Substitutions in a Minibinder Against a Bacterial Ferredoxin

The target is a ferredoxin from the Terrabacteria group, or possibly one domain of it: MEEMESLIPEGNPMQSCIDICVKCSQICQECLNLCLQESDVKERMNCIKSLQDCSEICSTSACFMSRSSGNIRELCNVCAIICQNCAAECRAFKDDHCPKCADMCHKCADECEKMINM

The starting design is a 68-residue minibinder: VEEIIERILERYARSQEQTQRALFEQANKNEPLDEEEEREFLAEFREWRESSLRILARALRAVFRRSS

This is the structural model for those sequences.
């Protein structure tokens, strides 16, 4: 079955970053909700704050990249920093979800950094 | 442009408040916070909200200023 990746005939030049940001936003919200259900939730406050910020900045970045906004570099820089912090916060926990979320956030930060350096 | 940025910032703030409420509710469910812990919780979230919104506002103004 054919999947539509972009309405742009030649493809969106930022497609890789858009795709990872959308997925990272989803994964951060899922991880946040799972963290809220943990018995040690009080120890996860910084992680939960980071997950919230990361989810929101990734969603926002994907929207602006999809709209072909100019001067996206400043937004991508903020997104990369927030994603790296979120990955670090998630690495502190040994459950089934935080390490996987940290991997996703790290990959997202790498893609955002590529947009900065283009 | 300023009105668009304010709407985005308001959305961020509302989402942060939803997360704060969920976190507060879960934290109180097992071991209720005493009054001092609650004050610290609220103060830390207020500082987080203000810091996050300031950073985002600066980035958004850069995007819109140069996109026009």
């Amino acid at each position: 079955m054919e999947e539509m990746e972009s309405l742009i005939p030649e493809g969106n030049p930022m497609q890789s970053c858009i795709d990872i940001c959308v997925k990272c936003s989803q994964i951060c919200q899922e991880c946040l909700n799972l963290c809220l259900q943990e018995s040690d939730v009080k120890e996860r406050m910084n992680c939960i704050k980071s997950l919230q910020d990361c989810s929101e900045i990734c969603s926002t970045s994907a929207c602006f990249m999809s709209r072909s906004s100019g001067n996206i570099r400043e937004l991508c820089n903020v997104c990369a920093i927030i994603c790296q912090n979120c990955a670090a916060e998630c690495r502190a926990f040994k459950d089934d979800h935080c390490p996987k979320c940290a991997d996703m956030c790290h990959k997202c930060a790498d893609e955002c950094e590529k947009m900065i350096n283009m | 442009v300023e009105e668009i940025i304010e709407r985005i910032l308001e959305r961020y703030a509302r989402s942060q408040e939803q997360t704060q409420r969920a976190l507060f509710e879960q934290a109180n469910k097992n071991e209720p916070l005493d009054e001092e812990e609650e004050r610290e919780f609220l103060a830390e979230f207020r500082e987080w909200r203000e810091s996050s919104l300031r950073i985002l506002a600066r980035a958004l103004r850069a995007v819109f200023r140069r996109s026009s």

The binder lays two helices across a largely helical site. At one end, target L36, V41, M45 and I48 form a nonpolar patch beside K42. The middle is polar, with target K49, Q52, D53, E56 and T60, and the far end offers the hydrophobic target residues F64, L75 and V78.

All structures and binding effects described here are computed predictions, not experimental measurements. Each variant is made from, and compared with, the best design so far, called the incumbent.

The first variant changes A to W at position 22, L to Q at 33 and W to E at 48. Binder A22 touches target L36, binder L33 touches target K42, and binder W48 lies across target K49, Q52 and D53, hydrogen bonding to the last. Predicted binding is greatly reduced, and no reliable complex emerges. Losing the broad indole surface may contribute, but the three effects cannot be separated.

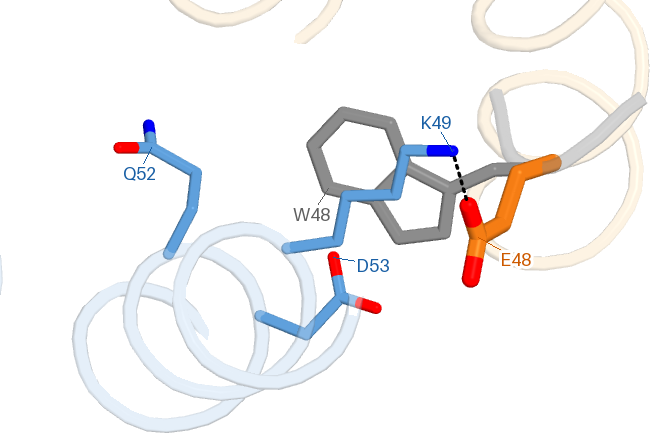
W to E at position 48, with the old side chain in gray, the new one in orange and target K49, Q52 and D53 in blue. The close-ups each come from a single predicted structure, whose polar contacts are dashed; the description keeps to bonds found in a majority of the models.

Next comes I to H at position 8, in the first helix, where isoleucine rests against target F64. The substitution is computed to be favorable, and this variant becomes the incumbent. Histidine touches the same ring, so the contacts do not explain the gain.

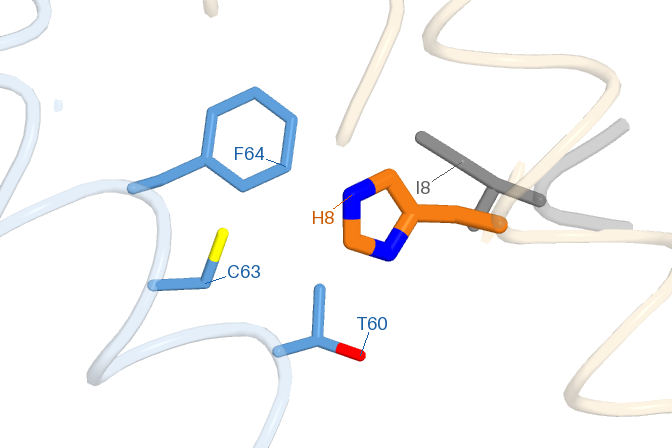
I to H at position 8, near target T60, C63 and F64.

Another variant changes S to D at position 15, Q to E at 26 and F to E at 45. The serine hydrogen bonds to target E56, the glutamine touches target L36 and V41, and the phenylalanine meets target M45 and K49. The combination is predicted to be very harmful. Binder E45 gains a salt bridge to target K49, but nonpolar contacts with target L36 and M45 are given up. Binder D15 also sits close to target E56, and the two acids probably repel.

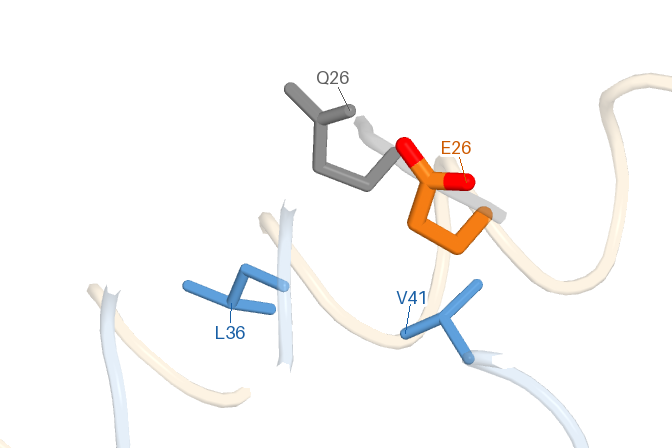
Q to E at position 26, beside target L36 and V41.

Within the first helix, the next variant changes S to R at position 15, L to F at 23 and E to R at 25. The serine bonds to target E56, the leucine touches target L36 and M45, and the glutamate has no lasting partner. Predicted binding is greatly improved, and all three substitutions join H8 in the incumbent. Binder R15 forms a salt bridge with target E56, while binder F23 spreads over target V41, K42, M45 and I48. Binder R25 makes no stable contact. Elsewhere, binder E37 pairs with target K42 and binder H8 leaves target F64. Charge pairing and fuller coverage of the nonpolar patch are the likely causes, though neither is isolated here.

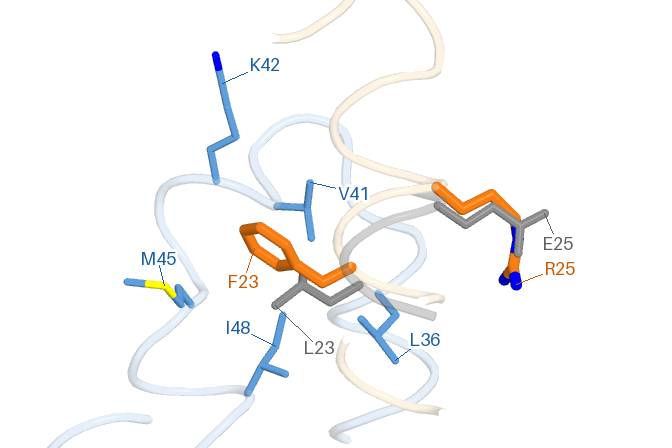
L to F at position 23 and E to R at 25, with target L36, V41, K42, M45 and I48.

Y to F at position 12 is then combined with E to D at 31 and P to G at 32. The tyrosine touches target Q52 and E56 and hydrogen bonds to D53, while the two loop residues have no regular contact. Predicted binding is essentially unchanged, and the incumbent stays. Binder F12 keeps the contact with target E56, and target K42 bonds to the new glycine's backbone and grazes the aspartate. The tyrosine hydroxyl appears dispensable, unless the loop compensates.

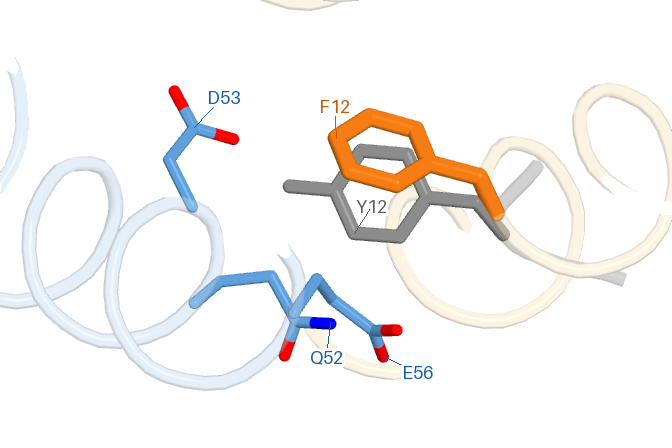
Y to F at position 12, with target Q52, D53 and E56.

Y to F at position 12 recurs with N to V at 30, a loop position without a steady partner, and F to Y at 41, whose ring meets target K42 and M45. This set is predicted to be harmless, but offers no gain and is not kept. Binder F12 lies against target D53 and E56, the valine reaches target S39, and binder Y41 preserves the old contacts. The hydroxyl at position 12 again seems optional, although binder Q16 now supplies a hydrogen bond to target D53.

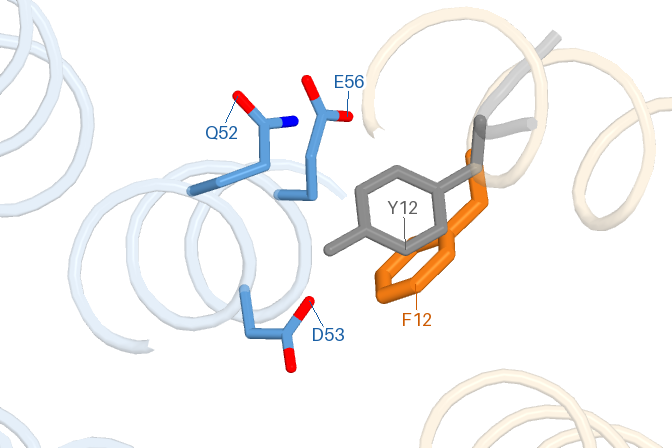
Y to F at position 12 in this variant, beside target Q52, D53 and E56.

A further variant changes I to V at position 4, R to P at 15 and F to I at 23. The isoleucine has no consistent contact, the arginine pairs with target E56, and the phenylalanine covers the nonpolar patch. The result is computed to be strongly unfavorable, with no dependable bound arrangement. Proline removes the charge and probably distorts the helix, and isoleucine may fill the patch less well than a ring.

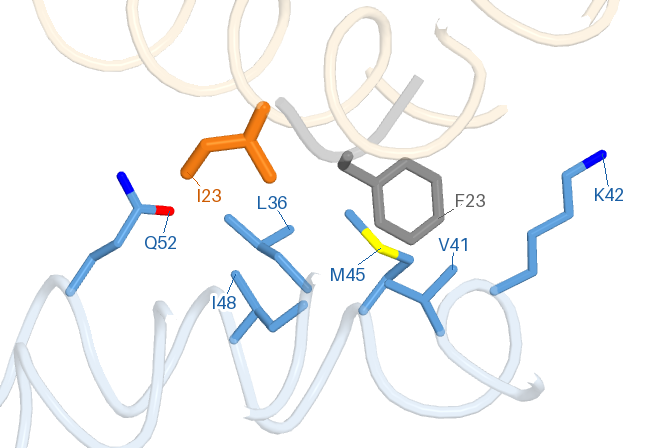
F to I at position 23, with target L36, V41, K42, M45, I48 and Q52.

The next substitutions are L to M at position 33, E to I at 44 and W to N at 48. The leucine touches target K42, the glutamate touches target M45 and pairs with K49, and the tryptophan spans target K49, Q52 and D53. Predicted binding is sharply reduced. Methionine and isoleucine preserve the packing, but the salt bridge is gone and asparagine reaches only target K49. Thinner coverage of the polar middle is a plausible cause.

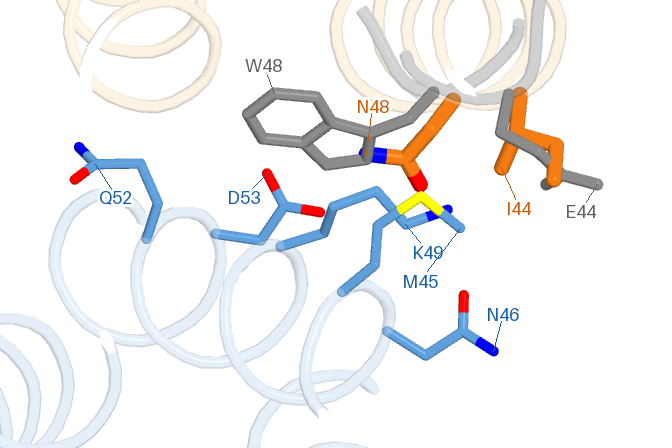
W to N at position 48 and E to I at 44, with target M45, N46, K49, Q52 and D53.

F to Q at position 41 replaces the second-helix ring that rests on target K42 and M45. This is predicted to be harmful. Glutamine retains only target M45, and binder E37 loses its salt bridge to target K42, although new contacts form elsewhere. Since tyrosine is tolerated here, an aromatic ring probably helps by supporting the lysine's hydrocarbon stem.

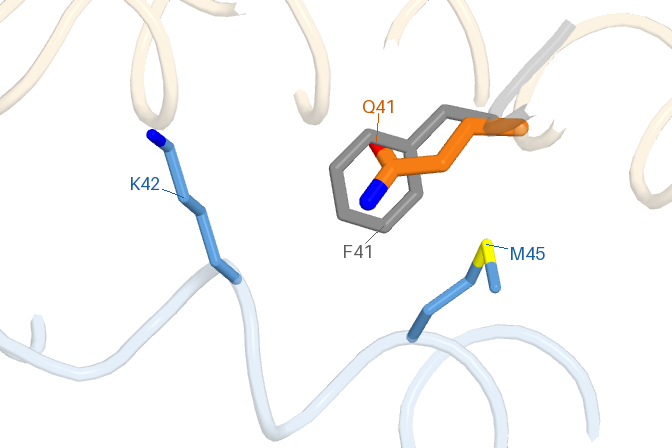
F to Q at position 41, beside target K42 and M45.

P to G at position 32 is now tested alone, at a loop residue with no persistent target contact. Predicted binding is about the same, so proline stays. The glycine backbone hydrogen bonds to target K42, and binder E31 forms a salt bridge with that lysine. Greater loop flexibility may offset these additions.

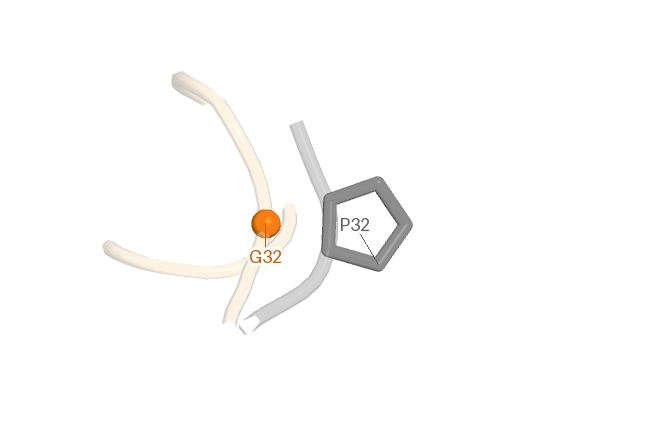
P to G at position 32, with no target residue near enough to be drawn.

Q to M at position 16 alters a first-helix residue that also lacks a regular partner. The substitution is computed to be neutral and is not adopted. Methionine only brushes target D53, which suggests that it adds little to the interface.

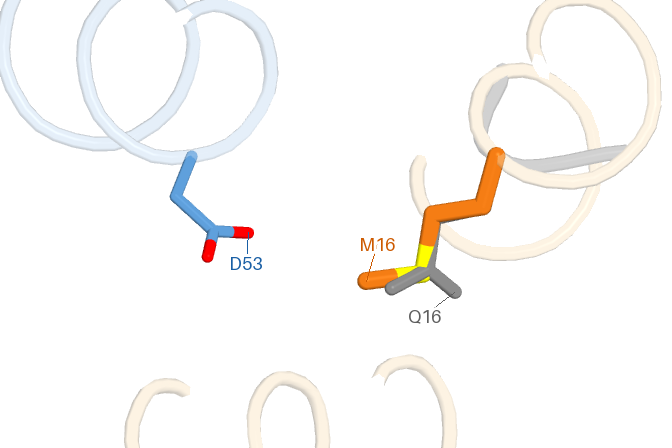
Q to M at position 16, near target D53.

Another variant changes Y to L at position 12, A to N at 59 and F to R at 64. The tyrosine engages target Q52, D53 and E56, the alanine sits against target L75 and V78, and binder F64 meets the target's own F64. Together they are predicted to be very harmful, and the binder cannot be placed with confidence. Polar groups probably suit the hydrophobic far end poorly, though losing the ring at position 12 may also matter.

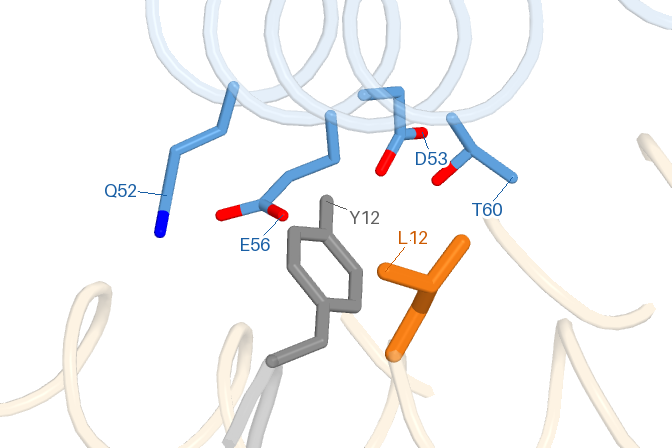
Y to L at position 12, with target Q52, D53, E56 and T60.

F to L at position 64 changes only the binder ring that touches target F64. It is predicted to be harmless, without displacing the incumbent. Leucine keeps that contact, so a nonpolar side chain appears sufficient here, aromatic or not.

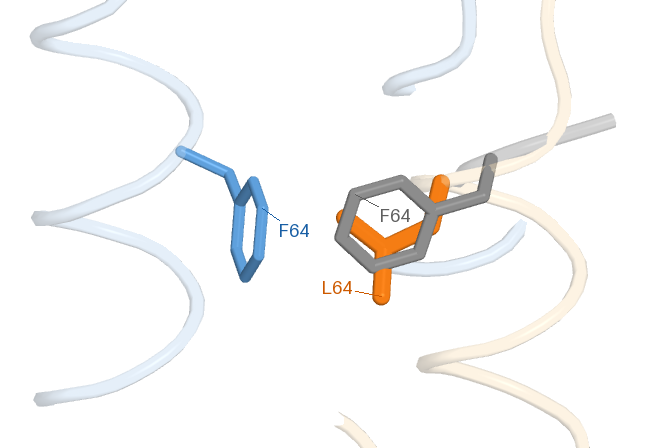
F to L at binder position 64, beside target F64.

F to E at position 23 comes next, with L to Q at 33 and F to Q at 64. The original residues contact the nonpolar patch, target K42 and target F64, respectively. The variant is computed to be highly unfavorable and yields no trustworthy complex. A likely reason is that it strips hydrophobic surface from both ends of the interface.

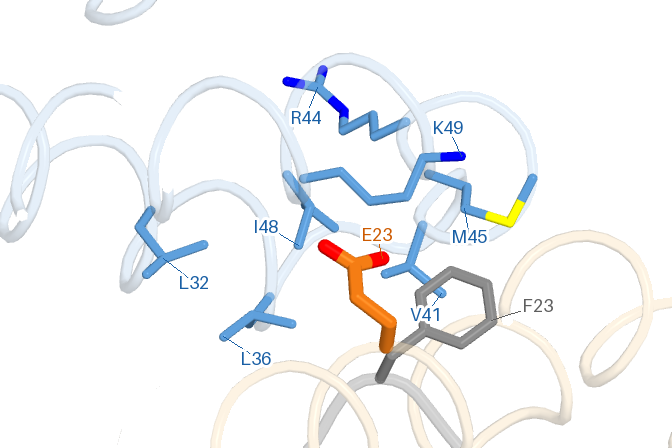
F to E at position 23, overlaid on the incumbent's pose, with target residues including L36, V41, M45 and I48.

F to A at position 23, on its own, replaces the ring that covers target V41, K42, M45 and I48. Predicted binding is greatly reduced. Alanine reaches only target M45, and binder E37 and F41 both lose their contacts with target K42. The large side chain seems both to fill the patch and to help position nearby interactions.

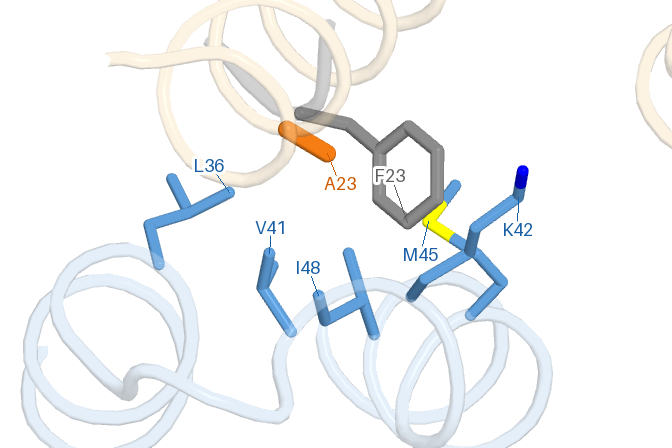
F to A at position 23, with target L36, V41, K42, M45 and I48.

A to V at position 22 is combined with Q to K at 26 and L to S at 56. The alanine touches target L36. The glutamine lies against target L36, Q37 and V41 and hydrogen bonds to the backbone of Q37 and E38, while the leucine just grazes target E56 and I57. This set is predicted to be very harmful, leaving the bound structure uncertain. Valine may crowd its site, lysine cannot reproduce the amide's bonding pattern, and serine may weaken the binder's own helix packing, but their shares are unknown.

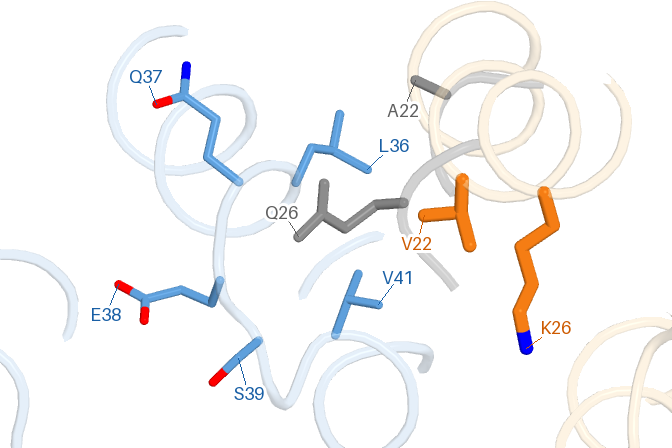
Q to K at position 26 and A to V at 22, overlaid on the incumbent's pose, with target L36, Q37, E38, S39 and V41.

The best design overall carries I to H at position 8, S to R at 15, L to F at 23 and E to R at 25. Its predicted binding is greatly improved over the start, and its interface is modelled with confidence.

Its sequence is: VEEIIERHLERYARRQEQTQRAFFRQANKNEPLDEEEEREFLAEFREWRESSLRILARALRAVFRRSS

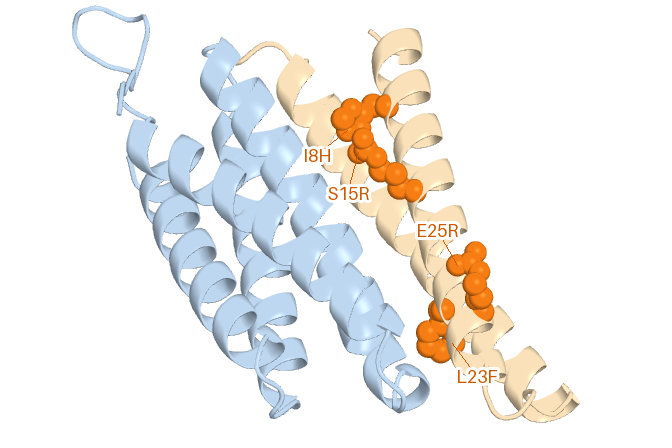
The whole final complex, with the target in pale blue, the binder in pale orange and the side chains that differ from the start as orange spheres.

The predictions favor a binder that covers the patch around target K42 and M45 with large aromatic side chains at positions 23 and 41, the two preferences most directly supported by single substitutions. Histidine is favored over isoleucine at position 8, and in the final model it hydrogen bonds to target E56 and T60.

Evidence from combined substitutions favors matching the polar middle, with binder R15 opposite target E56, binder E44 opposite target K49, and rings at binder positions 12, 45 and 48. It also supports keeping a small residue at 22 and glutamine at 26 beside target L36, and nonpolar residues at binder positions 59 and 64, with leucine an adequate alternative at 64. The changes tried at positions 16 and 30 to 32 make little predicted difference, even when they add contacts. The predictions argue against shrinking binder F23 and, less directly, against an acid facing target E56, proline within the first helix, and polar replacements for the hydrophobic residues at either end of the site.